Fitting a nanobody to the face of a four-helix bundle

How does a protein take hold of a surface that mixes oil and charge? The target here is a four helix bundle protein from the Parcubacteria group, possibly just one domain of it. Its helices set leucines and an isoleucine among small serines and side chains of both charges, so a binder must cover nonpolar patches without stranding polar groups away from water.

The target sequence is: MVETKRKILNFTDLIAYKSSHSLVLKVYEFSKKFPADERFALTNQIRRAAISITSNIAEGFSRQTSNDKSHFYCMAKGSLTELESQLLISKDLGYLNITDHSSLGDLLKDTARLISGLIRSANNR

The starting binder, a nanobody of 114 residues, is: DVQLQESGGGLVQAGGSLRLSCAASGSTDSIIVMGWWRQAPGKEREFVARIHLGGFTKLADSVKGRFTISIDSAENTLALQMNRLKPEDTAVYYCFAEDINEYWGQGTQVTVSS

A model of the two together, with the target as the first chain:
Amino acid sequence: MVETKRKILNFTDLIAYKSSHSLVLKVYEFSKKFPADERFALTNQIRRAAISITSNIAEGFSRQTSNDKSHFYCMAKGSLTELESQLLISKDLGYLNITDHSSLGDLLKDTARLISGLIRSANNR
Amino acid sequence: DVQLQESGGGLVQAGGSLRLSCAASGSTDSIIVMGWWRQAPGKEREFVARIHLGGFTKLADSVKGRFTISIDSAENTLALQMNRLKPEDTAVYYCFAEDINEYWGQGTQVTVSS
């Protein structure tokens, strides 16, 4: 089955956005279990990194020029890498078990490929 | 709330094929990942395959090259094509779907005889 480009009317229609949104919700859910003394440290940082992914995709979608679009999509990719590092730290500190880290890692990898696709699309004008 | 309904299980001879289906209904708009796990008698449930809404798939090493996972987004239906089945594939196969929560089907029995 082939999805056509005419189905993309809003940033919420982008598969990259849908995948990133799911990732944000999971980060919030898993980080609820983090120790209370991380509330204004790792928990805060990981949630901000996750939200920055979706925010930058939405911003890039709304921009007019290839350079502006690519800039925000690259920032989304950077925030995703920051989140990846923070999830690894969370696992190594014992806040996130190996199974949950692996599941989030799979979703991260899929999301990274989608954002890279947005960057290529923006640059290929 | 998401409901999952499996079908397609049954008895098949070794070397044969089966196609499992899983229909999702309810509040499915937020589901990004669907897949299959299986549980043989006396063993822990094990991962079989998953598919992301973007079409990216992952299969367990034990089924790579034999099983194919796919999704029909128009009918919101997940499929698992199982070829060259072995007695070791005998298990209850569970459909799952995931958003913030995990949703599981009731399971469908697959029995592979020699």
């Amino acid at each position: 089955m082939v999805e056509t480009k005419r189905k993309i009317l809003n940033f919420t229609d982008l598969i990259a956005y849908k995948s990133s949104h799911s990732l944000v919700l999971k980060v919030y859910e898993f980080s609820k279990k983090f120790p209370a003394d991380e509330r204004f440290a790792l928990t805060n940082q990981i949630r901000r990194a996750a939200i920055s992914i979706t925010s930058n995709i939405a911003e890039g979608f709304s921009r007019q020029t290839s350079n502006d679009k690519s800039h925000f999509y690259c920032m989304a990719k950077g925030s995703l890498t920051e989140l990846e590092s923070q999830l690894l730290i969370s696992k190594d500190l014992g806040y996130l078990n190996i199974t949950d880290h692996s599941s989030l890692g799979d979703l991260l990898k899929d999301t990274a490929r989608l954002i890279s696709g947005l960057i290529r699309s923006a640059n290929n004008r | 709330d998401v409901q999952l309904q499996e079908s397609g299980g049954g008895l098949v001879q070794a070397g044969g094929s089966l196609r499992l289906s899983c229909a999702a209904s309810g509040s499915t708009d937020s589901i990004i990942v669907m897949g299959w796990w299986r549980q043989a008698p006396g063993k822990e449930r094990e991962f079989v395959a998953r598919i992301h809404l973007g079409g990216f798939t992952k299969l367990a090493d034990s089924v790579k090259g034999r099983f194919t996972i796919s999704i029909d987004s128009a009918e919101n239906t997940l499929a698992l094509q199982m070829n060259r089945l072995k007695p070791e594939d005998t298990a209850v196969y569970y459909c799952f779907a995931e958003d913030i929560n995990e949703y599981w089907g009731q399971g469908t029995q697959v029995t592979v005889s020699s």

Both chains are numbered sequentially, with no antibody numbering scheme. All structures and effects on binding described here come from computation, and none from laboratory measurement. Edited residues always belong to the binder, and the residues they contact belong to the target. Each variant is made from, and compared with, the running best.

What happens with Phe56Leu/Ile100Glu? Phe56, in the CDR2 loop, lies against Asp110, Arg113 and Leu114, while Ile100, in CDR3, meets Glu29. The variant ranks far lower, with no reliable bound structure. Losing the ring or placing an acid near Glu29 could each be responsible.

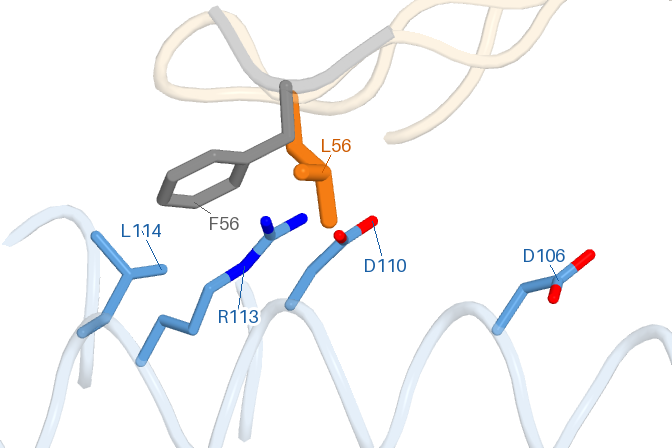
Phe56Leu overlaid on the earlier pose near Asp110, Arg113 and Leu114, with the old side chain gray, the new one orange and target residues blue. In every panel, a dashed line is a polar contact in that particular model; the text follows the consensus of the predictions, so the two can differ.

How about Gly54Ala/Asp99Gln? Gly54 in CDR2 grazes Ile15, and the backbone of Asp99 in CDR3 hydrogen-bonds to Lys26. The pair is predicted to improve binding and becomes the running best. Ala54 brushes both Ile15 and Leu114, Gln99 only skims Ser22, and Ile100 leaves Glu29. The added methyl may suit that nonpolar spot, though the credit cannot be divided.

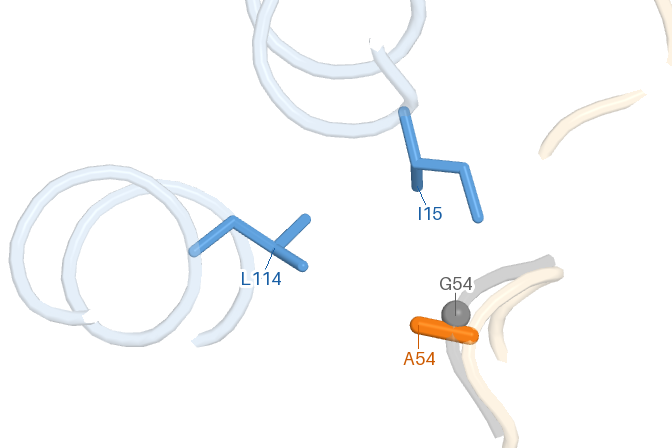
Gly54Ala beside Ile15 and Leu114.

What does Phe56Gln do, putting an amide where the ring meets Asp110, Arg113 and Leu114? It ranks far lower, and no convincing complex emerges. This edit stands alone, so position 56 matters. A flexible polar chain probably cannot replace a flat surface against leucine and the hydrocarbon stems of the charged residues.

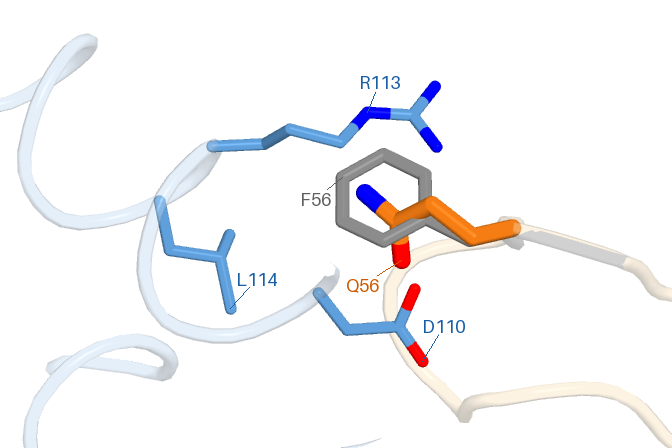
Phe56Gln overlaid on the earlier pose, with Asp110, Arg113 and Leu114.

Where does Ile32Trp/Phe56His lead? Ile32, in CDR1, rests on Lys18 and Ser22, and Phe56 covers its patch around Leu114. Predicted binding is greatly impaired, and the binder's placement becomes uncertain. Tryptophan may be too large for its space, or histidine too small and polar for the patch.

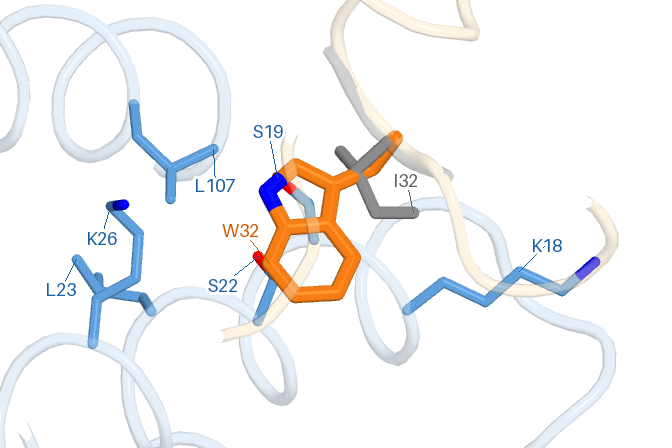
Ile32Trp overlaid on the earlier pose near Lys18, Ser19 and Ser22.

And Ile32Val/Ile100Ala? Ile32 contacts Lys18 and Ser22, while Ile100 now leans on Leu25. This variant ranks higher, and both edits are carried forward. Val32 keeps both contacts and adds Ser19, and Ala100 still reaches Leu25. Shorter nonpolar side chains may let the loops settle more snugly on the helix.

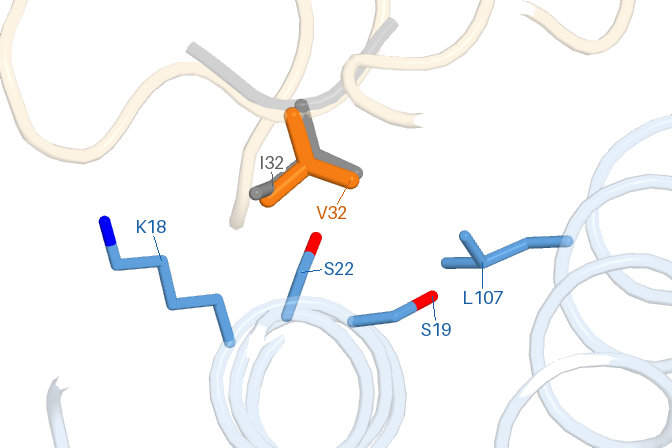
Ile32Val with Lys18, Ser19, Ser22 and Leu107.

What comes of Gly55Ser/Phe56Leu? Gly55 has no lasting contact with the target, and its neighbor Phe56 covers Asp110, Arg113 and Leu114. The result ranks far lower and lacks a dependable pose. Both variants with Leu56 fare badly, suggesting that being nonpolar is not enough here, although serine might also strain the loop.

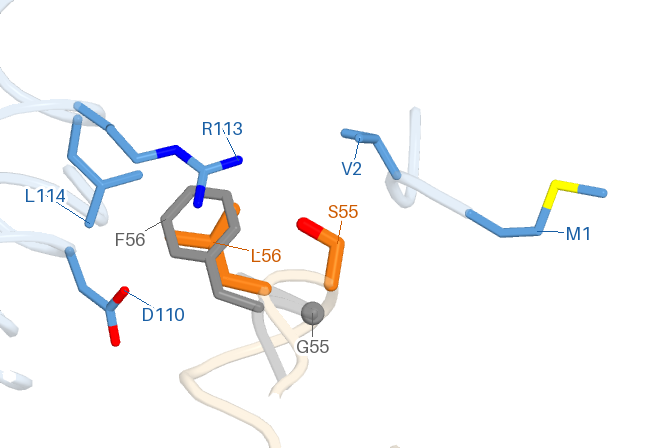
Gly55Ser/Phe56Leu, with target residues including Asp110, Arg113 and Leu114.

How does Val32Gln/Ala54Lys fare? Val32 sits against Lys18, Ser19 and Ser22, and Ala54 lightly meets Ile15 and Leu114. The edits are predicted to impair binding severely, leaving no trustworthy arrangement of the chains. Both put longer, polar groups where compact hydrocarbon sat, which could cause crowding or bury groups that need water.

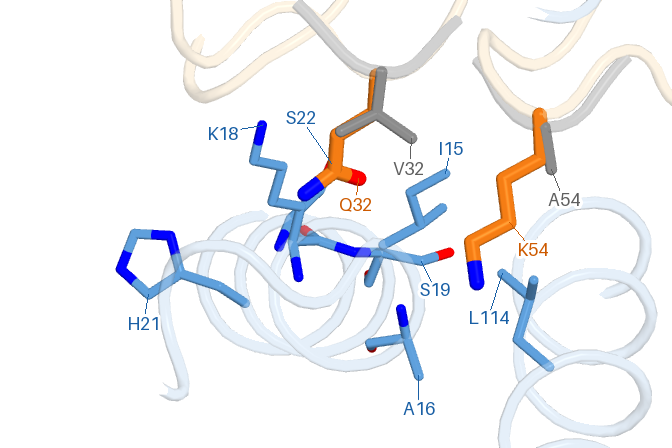
Val32Gln/Ala54Lys overlaid on the earlier pose near Ile15, Lys18, Ser19, Ser22 and Leu114.

What about Glu102Arg, at a CDR3 position with no consistent target contact? It ranks higher and joins the running best. Arg102 hydrogen-bonds to Ser103, which the binder's Glu98 gives up, and Asn101 comes to rest on Glu29. Arginine's reach probably helps, and its positive charge may suit a helix that also carries Asp106 and Asp110.

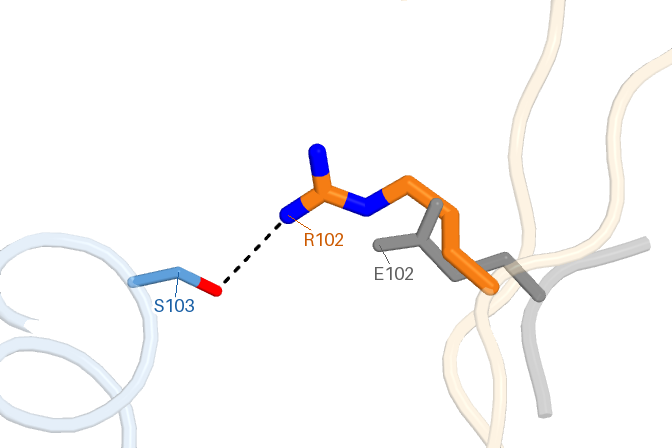
Glu102Arg with Ser103.

What follows from Arg50Ile/Asn101Phe? Arg50, in CDR2, lies along Asp106 and forms a salt bridge with Asp110, while Asn101 contacts Glu29. The ranking falls steeply, and the model finds no settled binding position. Isoleucine cannot pair with an aspartate, a plausible cause, but the new ring at 101 may contribute.

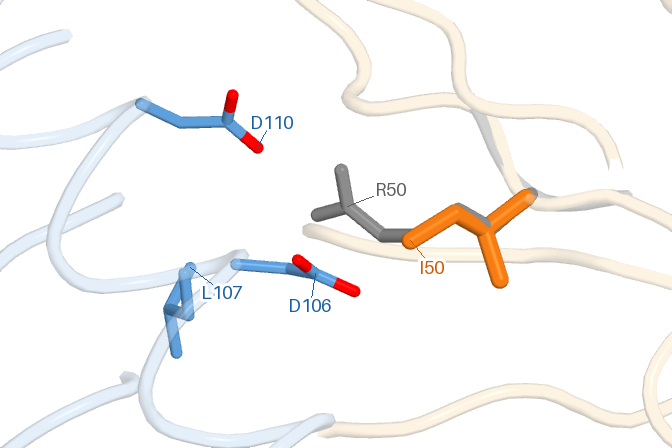
Arg50Ile overlaid on the earlier pose, with Asp106, Leu107 and Asp110.

What would you expect of Val32Glu/Ala54Tyr? Valine contacts Lys18, Ser19 and Ser22, and alanine skims Ile15 and Leu114. This variant ranks far lower, again without a credible complex. Even with Lys18 nearby, a carboxylate may be costly to bury, and tyrosine may simply not fit.

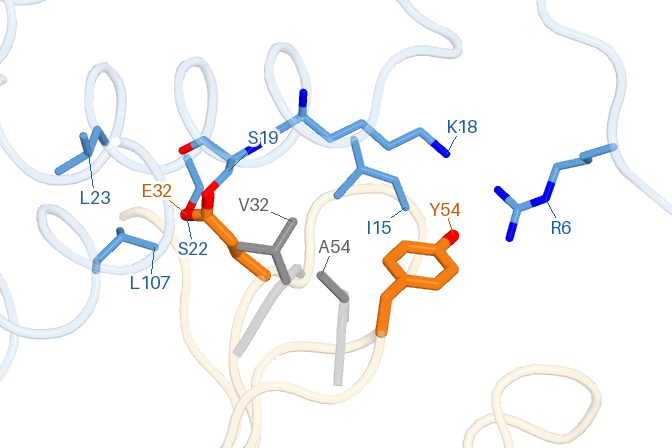
Val32Glu/Ala54Tyr overlaid on the earlier pose near Ile15, Lys18, Ser19 and Ser22.

How does the design respond to Ser30Gly/Glu98Tyr? Ser30 in CDR1 brushes Ser22 and Leu25, and Glu98 in CDR3 makes a salt bridge with Lys26. Binding is predicted to suffer greatly. Gly30 loses steady contact, Tyr98 lies against Lys26 and hydrogen-bonds to Ser103, and Asn101 leaves Glu29. The new contacts may be poor payment for a lost charge pair, though glycine could also loosen CDR1.

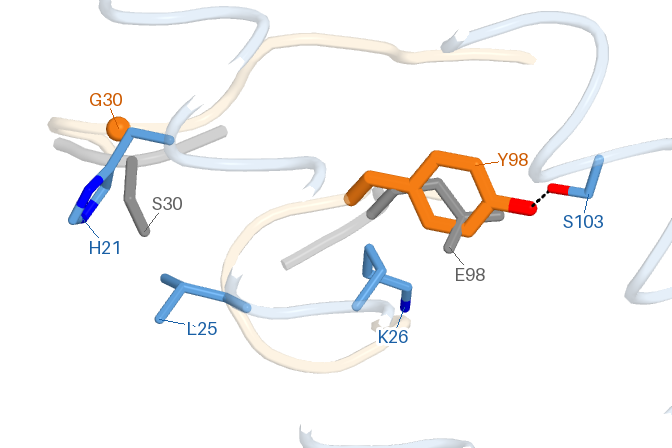
Ser30Gly/Glu98Tyr with His21, Leu25, Lys26 and Ser103.

And Ala54Gly/Ala100Val, where the first alanine grazes Ile15 and Leu114 and the second rests on Leu25? It ranks lower. Gly54 no longer reaches Leu114. Val100 touches both Leu25 and Glu29, Glu98 lies closer along Lys26, and Asn101 loses Glu29. Either the missing methyl at 54 or extra bulk at 100 could explain the loss, and both readings agree with the earlier gains.

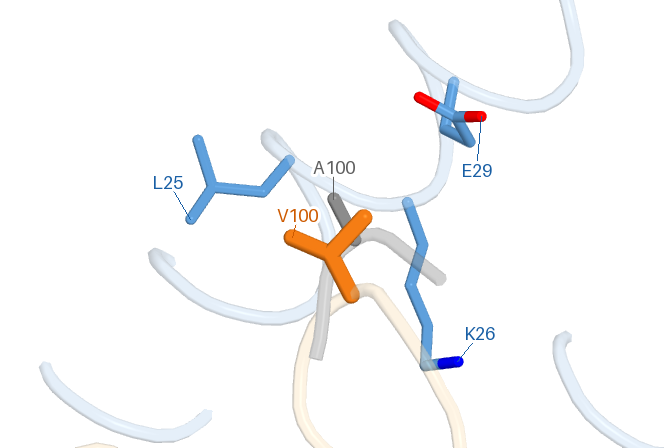
Ala100Val with Leu25, Lys26 and Glu29.

What does Arg50Met do at the position that lines Asp106 and pairs with Asp110? It is predicted to impair binding sharply. Met50 still lies on Asp106, but the salt bridge is gone. With nothing else edited, this argues that a long chain is insufficient without its positive tip.

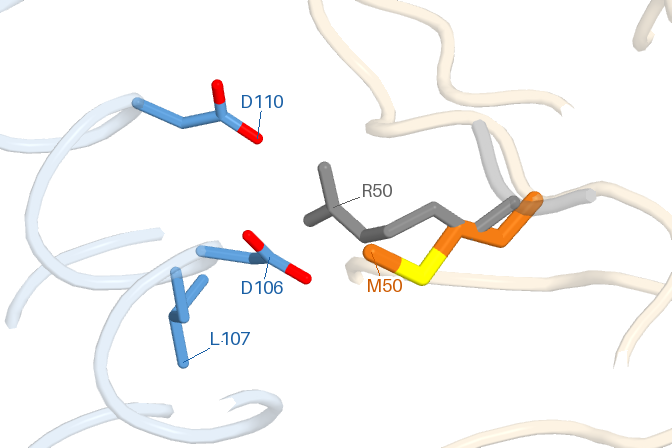
Arg50Met with Asp106, Leu107 and Asp110.

Where does Arg50Lys/Phe56Met land? Arg50 bridges to Asp110, and Phe56 spans Asp110, Arg113 and Leu114. The variant ranks lower, though the drop is not steep. Lys50 pairs with Asp106 instead, and Met56 keeps Asp110 and Leu114 but misses Arg113. Each seems a partial substitute, preserving charge or nonpolar contact in a different geometry.

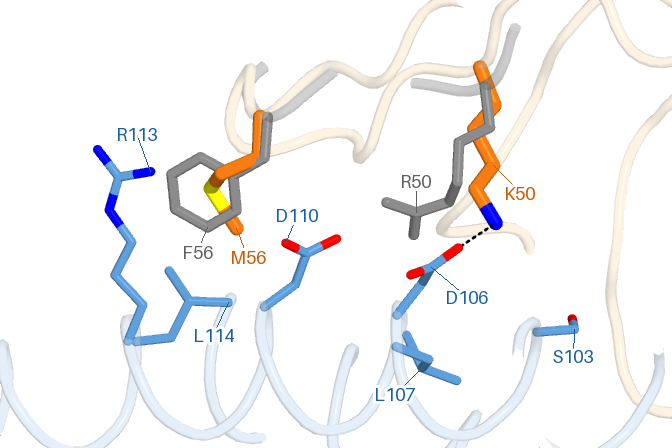
Arg50Lys/Phe56Met with Asp106, Asp110, Arg113 and Leu114.

What about Ser30Asn/Asn101Val? Ser30 just reaches Ser22 and Leu25, and Asn101 rests on Glu29. The ranking is essentially unchanged, so the running best stays. Asn30 settles against His21 and Leu25, and Val101 keeps the Glu29 contact. These positions appear to tolerate modest changes, unless the two effects cancel.

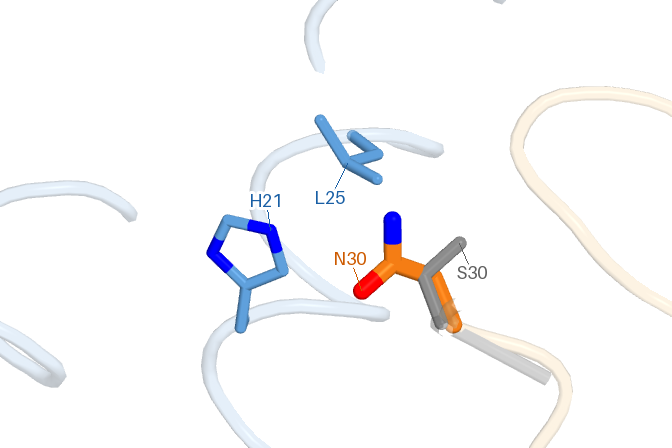
Ser30Asn with His21 and Leu25.

How does Phe56Glu fare, placing an acid where the ring meets Asp110, Arg113 and Leu114? It ranks far lower. Glu56 does form a salt bridge with Arg113, but it loses the other two contacts, and Val32 slips off Ser22. One charge pair apparently cannot repay the lost nonpolar cover, and Asp110 may repel the new acid.

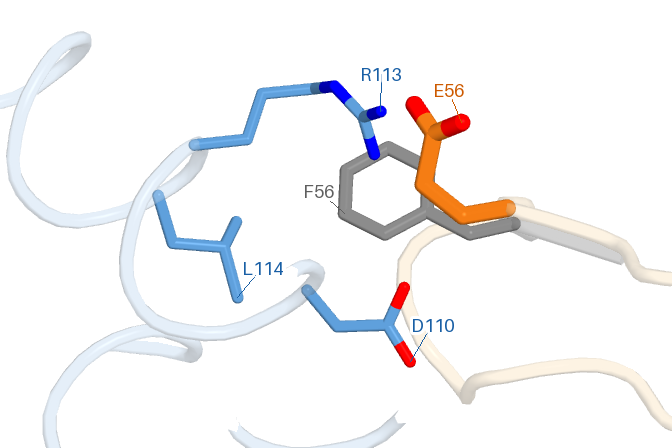
Glu in place of Phe56, with Asp110, Arg113 and Leu114.

What happens with His52Ser/Lys58Arg, both in CDR2? His52 hydrogen-bonds to Ser19 and rests on Asp110, while Lys58 forms a salt bridge with Asp106. A large loss of binding is predicted. Arg58 preserves its bridge, but Ser52 loses Ser19 and scarcely reaches Asp110. Val32 also leaves Ser19 and Asn101 leaves Glu29, although Gln99 gains a backbone hydrogen bond to Ser22. The histidine, which links two target helices, is the likelier loss, but it is not tested alone.

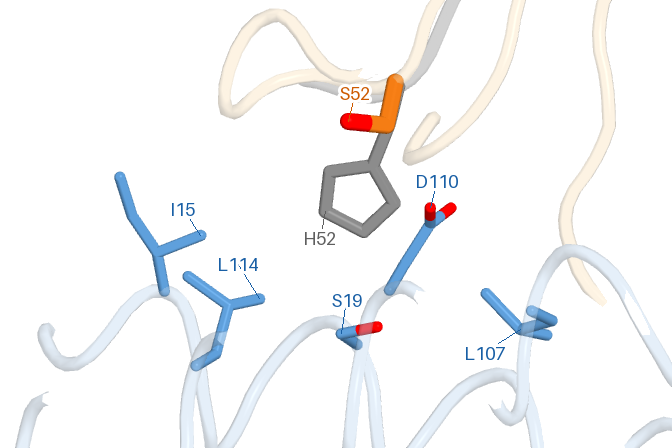
His52Ser with Ile15, Ser19, Asp110 and Leu114.

What comes of Ala54Trp/Ala100His? Ala54 lightly touches Ile15 and Leu114, and Ala100 sits on Leu25. The variant ranks far lower, and its docking is unresolved. Either ring could be too bulky where a methyl group sufficed.

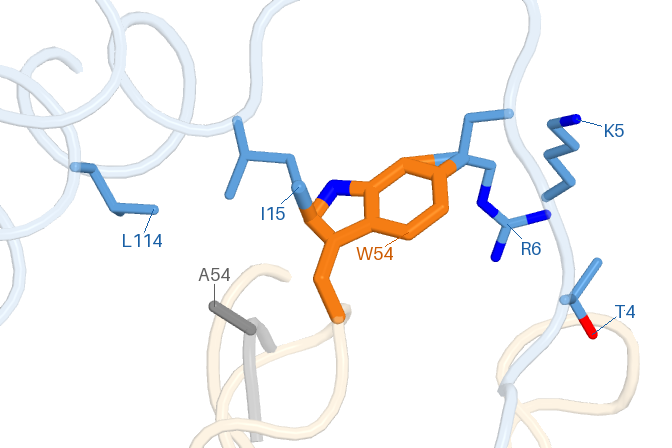
Ala54Trp overlaid on the earlier pose near Ile15 and Leu114.

And Arg50Lys/Arg102Gly, where Arg50 pairs with Asp110 and Arg102 hydrogen-bonds to Ser103? This combination is predicted to impair binding. Lys50 again turns to Asp106, Gly102 makes no stable contact, and Asn101 parts from Glu29. Both arginines may owe their value to their reach, though their shares cannot be separated here.

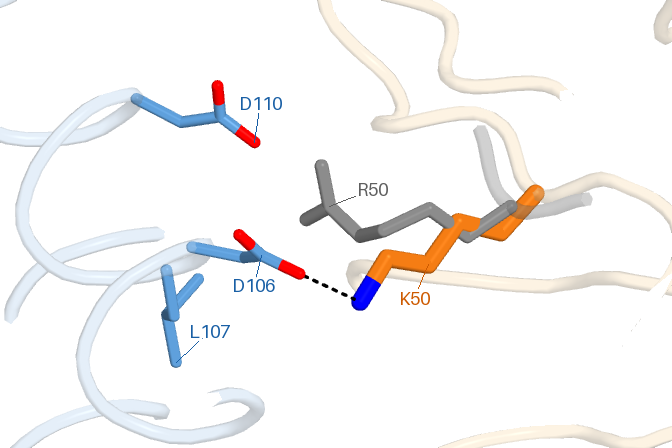
Arg50Lys with Asp106, Leu107 and Asp110.

The best design overall carries Ile32Val/Gly54Ala/Asp99Gln/Ile100Ala/Glu102Arg. It ranks far higher than the start, and its interface is predicted with confidence.

Its sequence is: DVQLQESGGGLVQAGGSLRLSCAASGSTDSIVVMGWWRQAPGKEREFVARIHLAGFTKLADSVKGRFTISIDSAENTLALQMNRLKPEDTAVYYCFAEQANRYWGQGTQVTVSS

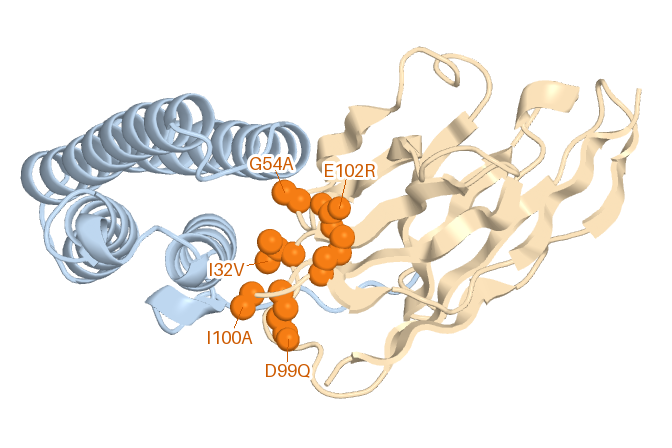
The final complex, with the target pale blue, the binder pale orange and side chains that differ from the start as orange spheres.

So what does this target want from a binder? The predictions favor a CDR2 with phenylalanine at 56 over the target's Asp110, Arg113 and Leu114, and arginine at 50 paired with Asp110. Single edits support both choices. They also favor arginine over glutamate at 102, where it reaches Ser103. With less direct evidence, they support keeping His52 between Ser19 and Asp110, and Glu98 opposite Lys26. A positive residue at 58 pairs with Asp106, and framework Trp37 rests on Thr99, though neither contact is tested alone.

Around these contacts, the predictions favor small nonpolar side chains: valine at 32 against Lys18, Ser19 and Ser22, alanine at 54 near Ile15 and Leu114, and alanine at 100 on Leu25. They disfavor variants with bulky or charged groups at those three positions, and those that remove the positive charge at 50 or trade the ring at 56 for a polar side chain, even one that gains a salt bridge.